The target is large ribosomal subunit protein uL13 from the Parcubacteria group: MEHTTIEATGKKIGRLASEIAILLMGKNRPDFARNAIPNIKVKVTNASKISVTSKKMDNEVYKNYSGYPGGLKERPMKKVVADKGMKEVLRIAIKGMLPKNKLRDRMMKNLIISE

Our starting binder is an antibody Fv: VH: DVQLQESGPSLVKPSQTLSLTCSVTGDISTIEEWSWIRKFPGNRLEYMGYVDIDGNTLYNPSLKSRISITRDTSKNQYYLDLNSVTTEDTATYYCANDYFDYWGQGTLVTVSA VL: DIVLTQSPATLSVTPGNSVSLSCRASQSVSFRLHWYQQKSHESPRLLIKYISQRESGIPSRFRGRGRGTRFRLSINSVETEDFGMYFCQQTQTQLPTFGGGTKLEIK

Here is the predicted structure of the unmutated complex.
Amino acid sequence: MEHTTIEATGKKIGRLASEIAILLMGKNRPDFARNAIPNIKVKVTNASKISVTSKKMDNEVYKNYSGYPGGLKERPMKKVVADKGMKEVLRIAIKGMLPKNKLRDRMMKNLIISE
Amino acid sequence: DVQLQESGPSLVKPSQTLSLTCSVTGDISTIEEWSWIRKFPGNRLEYMGYVDIDGNTLYNPSLKSRISITRDTSKNQYYLDLNSVTTEDTATYYCANDYFDYWGQGTLVTVSA
Amino acid sequence: DIVLTQSPATLSVTPGNSVSLSCRASQSVSFRLHWYQQKSHESPRLLIKYISQRESGIPSRFRGRGRGTRFRLSINSVETEDFGMYFCQQTQTQLPTFGGGTKLEIK
């Protein structure tokens, strides 16, 4: 089991999320296989100190559809931060960069985010 | 796709300011930092600094008193000013994006009396 | 500053043979180690990012490996188009740094 700690202070959220996704998939490893999950844990520290522009904080929106007429739900990034912290924003970003297949949720279980 | 192109003088006299422009075309919506890098005779690469989409800068400490990187977002242009140049500043100058997967073609600047 | 030391400085090879280029970091760069190729009169070209991930369009004969402070770029069955300079780069620190380069030339 390999453990990697990522310090988040001052990091741009998009670059940080893509780097963490690379680690979770094992794309940085010579033994990378598309249908395999590497034996790794990724811990992120100080997620509350991630750098996000005020434009993105105010304007980025997360959308959910409930399946009923008028059921589209929109949550701006600033609301997600207020409700669940920057760790949830980072989790959403990382999950969005992983392959949309059956392994994604299992890869996310190898991720621990601390604020 | 993104394309970068450096422009400016090819010859600068010692003690003057070297001023270069990086002109950018294409979809830059995902790019957050614009960098300047130079390559000396003898093939040594030196990272000079960046400006980000908020106007924040990072400069190589070896250049910090002489370097200024600025931007004009209405023109998609990014500028390098290097003050008080000497012959040791002779190099090919490149601009690049935050992931270094797009580079300009480079422009050779010679500092000579 | 993190110093990246590349060796050898020059590597002469006959096309068809395989080579391995070394990059050593003065302190850990974790997985944030990248490789660039620069041919004469061209801009640097990103080959491999994050140790081993080939950039789009890079032939599979280019392979990266390593961790921490010791990294290698392998070129299997060198082709004539491969000759030129190769640089490693770290982005672990806010200030990226480059290695001194390895010149790959025809024997």

Binder residues carry H: or L: for the heavy or light chain, target residues have no prefix, and numbering runs sequentially along each chain. Every structure and every effect on binding you will hear about is computed, not measured.

The site centres on the helical stretch bearing Arg15, Glu19, Ile22 and Leu23. Around it lie strand residues such as Ile6, loops carrying Lys12, Lys27, Asn28 and Thr53, and a helical segment with Lys56. Acidic heavy-chain residues meet the positive charges, while the light chain gathers around Glu19. We compare each mutant with the best design so far.

We begin with H:Asp52 to Gly, and the predicted outcome is a large loss of affinity. This CDR-H2 aspartate forms a salt bridge with Lys12, and without it the model cannot place the binder reliably. Glycine removes the charge and may also loosen the loop.

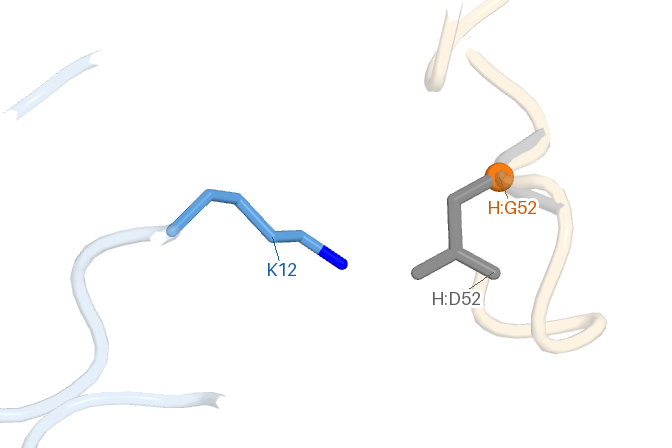
H:Asp52 to Gly is laid onto the earlier pose beside Lys12, with the old side chain in gray, the new residue in orange and the target in blue. These views use one predicted model apiece and draw its polar contacts as dashes; only those that persist from model to model count as bonds in the text.

The next mutant combines H:Tyr99 to Phe with L:Phe31 to Tyr, and the computed verdict is strongly detrimental. H:Tyr99, in CDR-H3, rests against Arg15, while L:Phe31, in CDR-L1, lies across Glu19, Leu23 and Asn28. One ring loses a hydroxyl and the other gains one. No trustworthy complex emerges, and this pair alone cannot tell us which replacement is responsible.

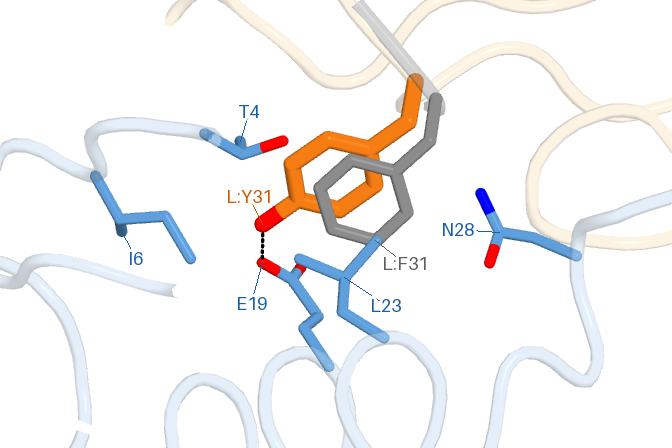
L:Phe31 to Tyr is shown with Thr4, Ile6, Glu19, Leu23 and Asn28.

In our computational screen, L:Phe31 to Leu is predicted to weaken binding severely. The binder's position becomes uncertain. Leucine is still hydrophobic, but it probably cannot cover Leu23 and the side of Glu19 as a broad, flat ring does.

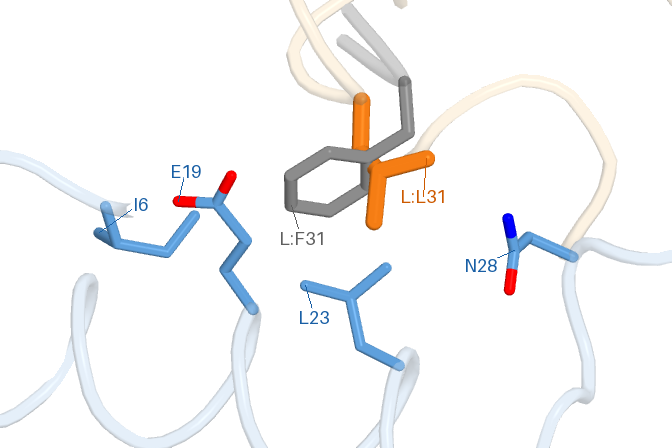
L:Phe31 to Leu appears among Ile6, Glu19, Leu23 and Asn28.

With H:Asp54 to Tyr, the model gives us a badly impaired binder. The aspartate sits against Thr53, and the mutant has no dependable pose. Perhaps the ring is too bulky for this part of CDR-H2, or the negative charge is missed beside such a basic surface.

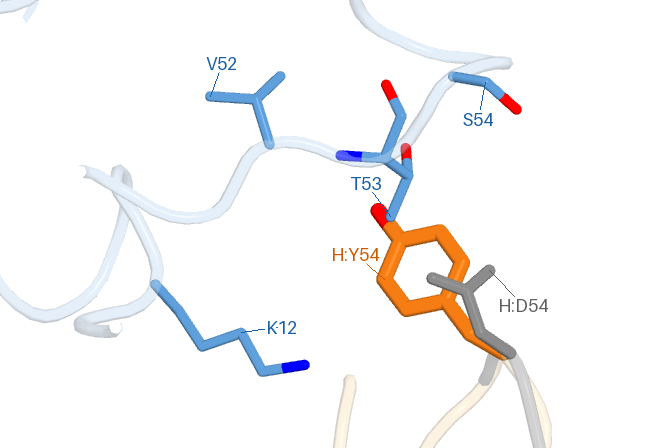
H:Asp54 to Tyr is laid onto the earlier pose near Lys12, Val52, Thr53 and Ser54.

Here's what H:Tyr99 to Trp does: it lowers predicted affinity. Both rings lie against Arg15, as aromatic groups often do with arginine, so the contacts don't explain the loss. Tyrosine's shape or hydroxyl may simply suit the spot better.

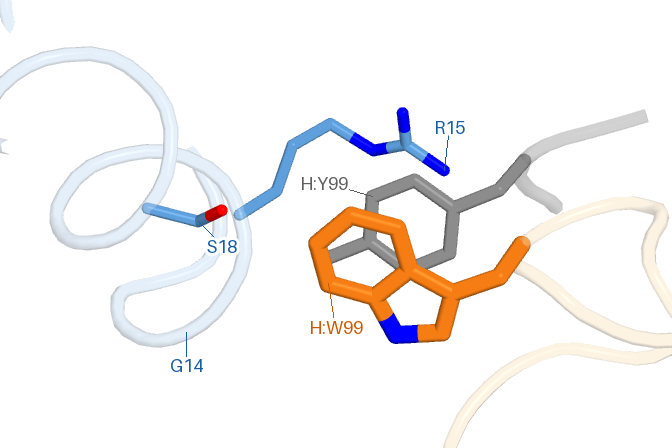
H:Tyr99 to Trp is drawn with Gly14, Arg15 and Ser18.

If the binder undergoes L:Arg32 to Tyr, its complex is expected to form about as readily. This CDR-L1 arginine makes a salt bridge with Glu19 but sits near the like charge of Lys11. Tyrosine avoids that repulsion, hydrogen-bonds to Glu19 and leans on both Glu19 and Ile6. The gains seem to offset the lost bridge, and we keep the arginine.

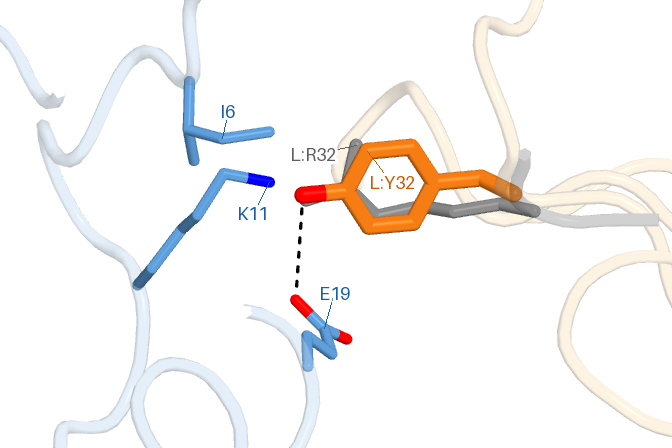
L:Arg32 to Tyr is shown with Ile6, Lys11 and Glu19.

For L:Phe31 to Trp, the prediction is a steep loss of affinity. The phenylalanine's fit over Glu19, Leu23 and Asn28 gives way to an unresolved arrangement. Being aromatic is evidently not enough, and the double ring may overfill the space.

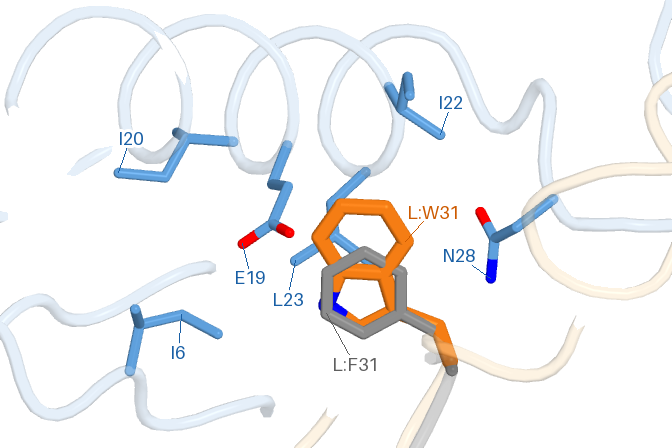
L:Phe31 to Trp is laid onto the earlier pose among Ile6, Glu19, Ile20, Ile22, Leu23 and Asn28.

Now take H:Tyr50 to Trp, which the model judges beneficial. The CDR-H2 tyrosine has no consistent contact with the target, and tryptophan only grazes Lys12. Around it, however, H:Glu33 gains a salt bridge with Lys12, H:Asp52 settles against that lysine, and L:Phe31 reaches Ile22, although L:Ser52 loses a hydrogen bond to the Asn28 backbone. The larger ring plausibly helps organize the acidic residues around Lys12. This mutant becomes the best design so far.

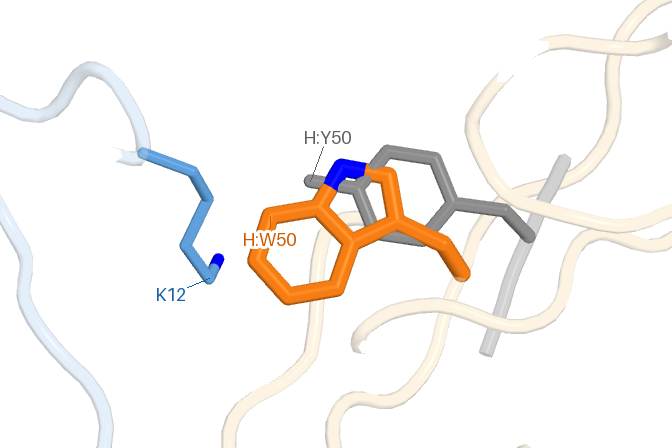
H:Tyr50 to Trp is drawn beside Lys12.

On that background, L:Ser52 to Asp is predicted to weaken binding greatly. This CDR-L2 serine hydrogen-bonds to the backbone of Lys27, and with aspartate no convincing pose is found. An acid near a lysine sounds attractive, but this position faces the loop's main chain, where a larger, charged group may be crowded or repelled by carbonyl oxygens.

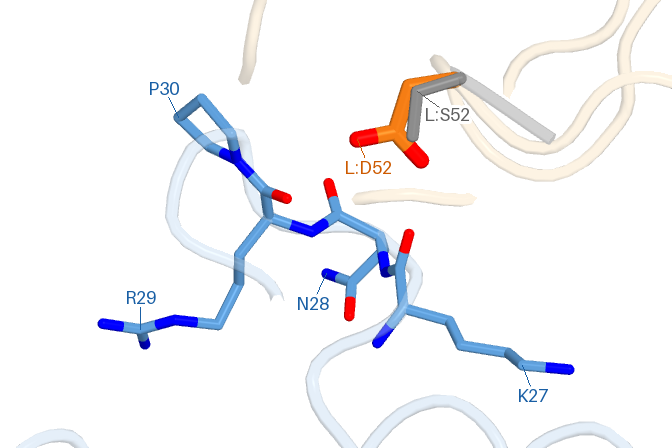
L:Ser52 to Asp is laid onto the earlier pose near Lys27, Asn28, Arg29 and Pro30.

L:Tyr50 to Ile yields a much poorer binder by prediction. This CDR-L2 tyrosine does two jobs, hydrogen-bonding to Glu19 and resting on Glu19 and Ile22. Isoleucine has neither the hydroxyl nor the reach, which probably explains why the model loses confidence in the complex.

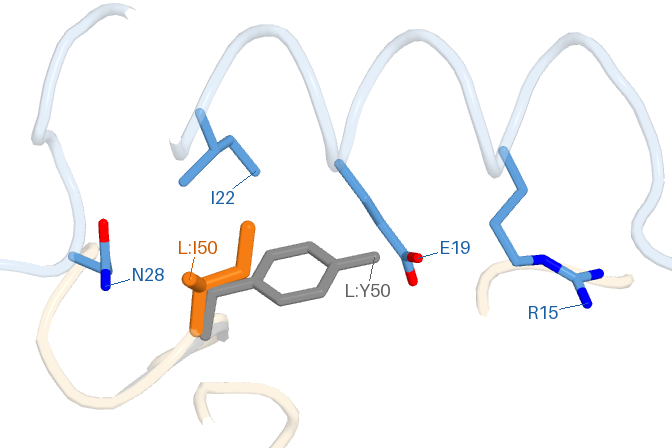
L:Tyr50 to Ile is laid onto the earlier pose with Arg15, Glu19, Ile22 and Asn28.

What do H:Ile28 to Thr and L:Gln53 to Val do together? They raise predicted affinity. H:28, in CDR-H1, makes no lasting target contact either way. In CDR-L2, the glutamine touches Ile22 and Lys27, whereas valine touches only Lys27, perhaps suiting its hydrocarbon stem. Elsewhere, H:Glu32 comes against Lys12, L:Ser52 regains its bond to the Asn28 backbone, and L:Phe31 trades Ile22 and Asn28 for Ile6. We cannot credit either replacement alone, and both go forward in the best design so far.

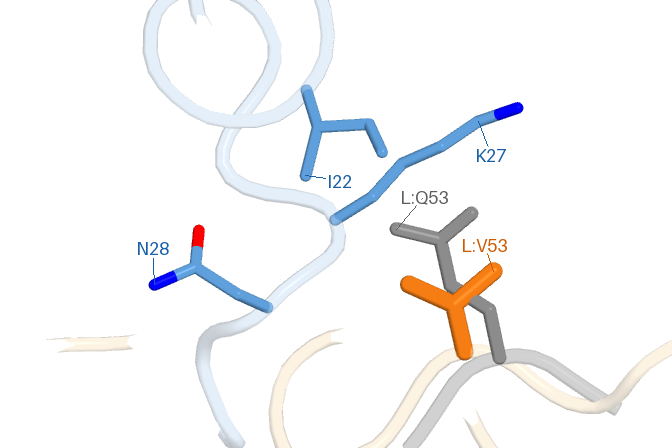
L:Gln53 to Val is shown with Ile22, Lys27 and Asn28.

If we change H:Tyr99 to Lys, the complex is expected to form less readily. By now the tyrosine both lies against Arg15 and hydrogen-bonds to its backbone. Lysine holds no stable contact, although H:Glu32 picks up a bond to the Gly14 backbone. Losing the ring and putting a positive charge near arginine are both plausible costs.

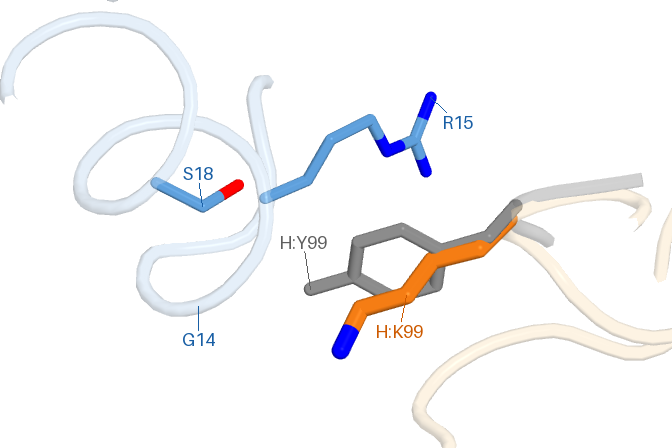
H:Tyr99 to Lys is drawn with Gly14, Arg15 and Ser18.

For its CDR-H3 neighbour, H:Asp98 to Gly, the computed outcome is a loss of affinity. In the best design so far, the aspartate forms a salt bridge with Arg15. Glycine offers only a hydrogen bond from its own backbone, and H:Glu32 and H:Glu33 no longer press against Lys12. The acid seems to help seat the heavy chain on this basic patch.

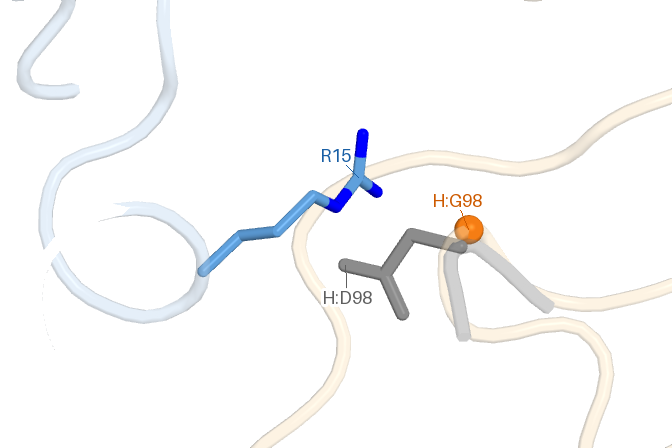
H:Asp98 to Gly appears beside Arg15.

We next pair H:Tyr99 to Ile with L:Phe31 to Leu, and the predicted verdict is highly detrimental. Gone are the ring on Arg15 and the ring on Ile6, Glu19 and Leu23, and the binder has no clear placement. The leucine was already very costly alone, so we learn little about the isoleucine.

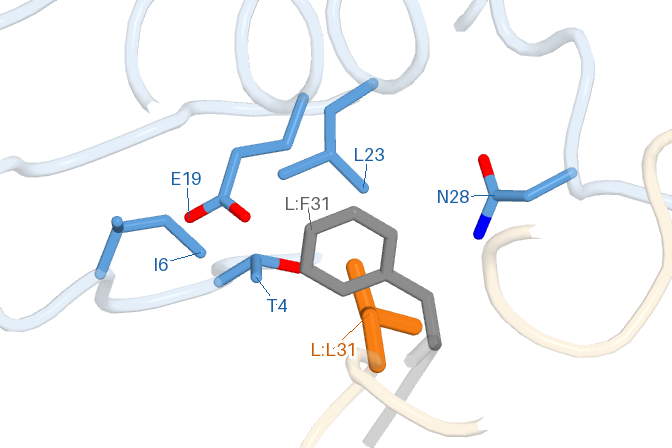
L:Phe31 to Leu is shown with Thr4, Ile6, Glu19, Leu23 and Asn28.

The screen predicts that L:Phe31 to Ile weakens binding sharply. Here we can see what changes: isoleucine keeps Leu23 but loses Ile6 and Glu19, and H:Glu32 slips off Lys12. That supports the idea that a branched aliphatic side chain cannot span this patch.

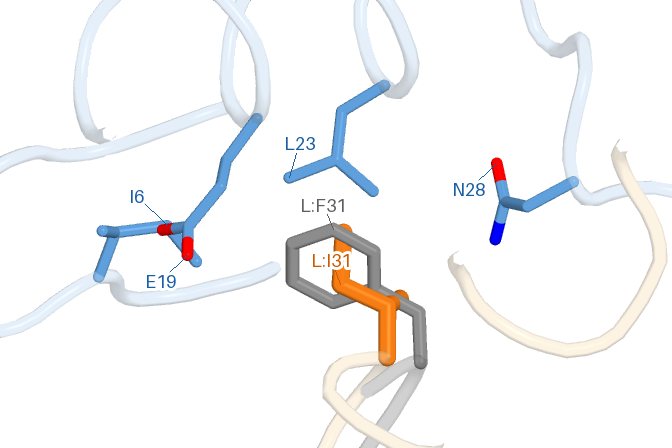
L:Phe31 to Ile appears among Ile6, Glu19, Leu23 and Asn28.

Combining H:Glu33 to Trp with L:Phe31 to Tyr gives a severely impaired binder in the model, with no credible pose. The CDR-H1 glutamate forms salt bridges with both Lys12 and Arg15, which tryptophan cannot do. That looks costly, but the ring over Ile6, Glu19 and Leu23 changes too, so we cannot apportion the damage.

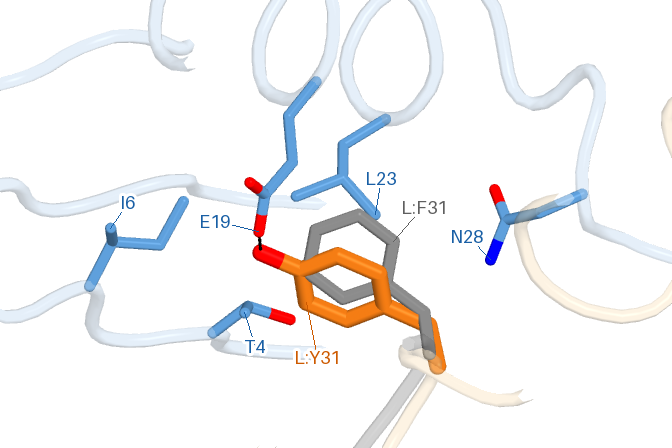
L:Phe31 to Tyr is drawn with Thr4, Ile6, Glu19, Leu23 and Asn28.

And here's what L:Phe31 to Tyr does by itself: it lowers predicted affinity drastically. Tyrosine stays on Glu19 and Leu23, exchanges Ile6 for Thr4, and adds a hydrogen bond to Glu19. Meanwhile, L:Tyr50 loses its own bond to Glu19, and L:Arg32 no longer nestles against that residue. The new hydroxyl appears to disturb Glu19's existing partners. This replacement could alone account for the outcome of both double mutants that contain it.

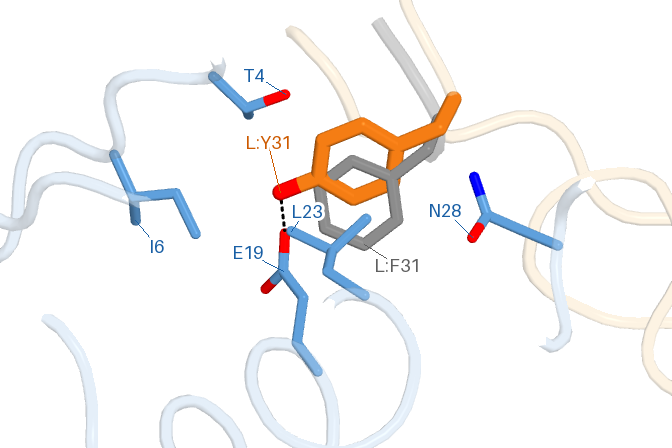
The single replacement L:Phe31 to Tyr is shown with Thr4, Ile6, Glu19, Leu23 and Asn28.

If the binder undergoes L:Ser52 to Ala, the complex is expected to form more readily. Serine's hydrogen bonds to the backbone of Lys27 and Asn28 give way to a methyl group resting on Asn28. Those bonds may barely repay the cost of stripping water from the hydroxyl. Taken with the aspartate mutant, this suggests a preference for something small and uncharged, and we keep the alanine.

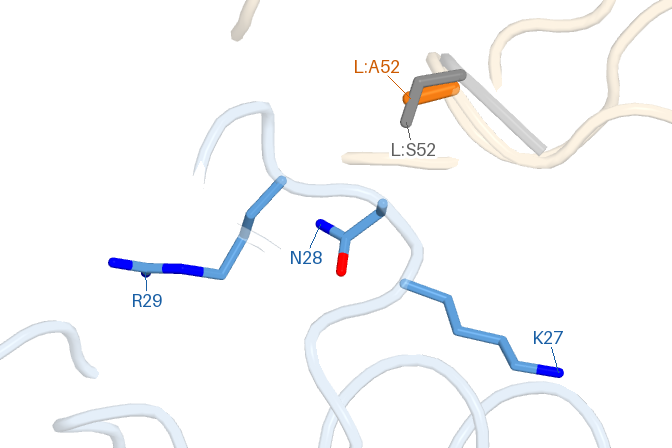
L:Ser52 to Ala is drawn with Lys27, Asn28 and Arg29.

That gives us the best design overall: VH: DVQLQESGPSLVKPSQTLSLTCSVTGDTSTIEEWSWIRKFPGNRLEYMGWVDIDGNTLYNPSLKSRISITRDTSKNQYYLDLNSVTTEDTATYYCANDYFDYWGQGTLVTVSA VL: DIVLTQSPATLSVTPGNSVSLSCRASQSVSFRLHWYQQKSHESPRLLIKYIAVRESGIPSRFRGRGRGTRFRLSINSVETEDFGMYFCQQTQTQLPTFGGGTKLEIK

It carries H:Ile28 to Thr, H:Tyr50 to Trp, L:Ser52 to Ala and L:Gln53 to Val. Its interface is modelled with confidence, and it is predicted to bind far better than the starting Fv.

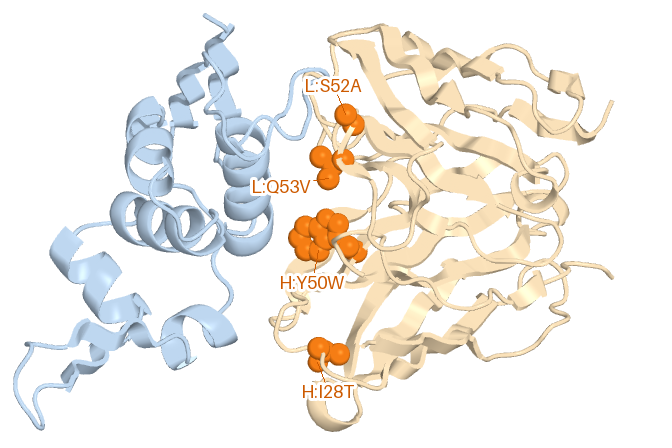
The whole final complex shows the target in pale blue, the binder in pale orange and the side chains that differ from the start as orange spheres.

So what does this target want? On the heavy chain, the predictions favor acids facing its positive charges: H:Asp52 at Lys12, H:Asp98 near Arg15 and, judging from contacts, H:Glu33 between the two and H:Glu32 at Lys56. They favor tryptophan at H:50 beside Lys12, and tyrosine over tryptophan or lysine at H:99 against Arg15. They also favor keeping H:Asp54, which in the final model touches Thr53 and hydrogen-bonds to Ser54.

On the light chain, the predictions favor phenylalanine at L:31, across Ile6, Glu19 and Leu23, where leucine, isoleucine, tyrosine and tryptophan all fare much worse. Glu19 is best served by tyrosine at L:50 and by either arginine or tyrosine at L:32. Against the Lys27 and Asn28 loop, alanine is preferred at L:52, and valine is accommodated at L:53, though never tested alone.

What the predictions warn against is stripping acids from the heavy chain, putting a positive charge beside Arg15 or an aspartate against that loop's backbone, and adding a hydrogen bond to Glu19 at the expense of the partners it already has.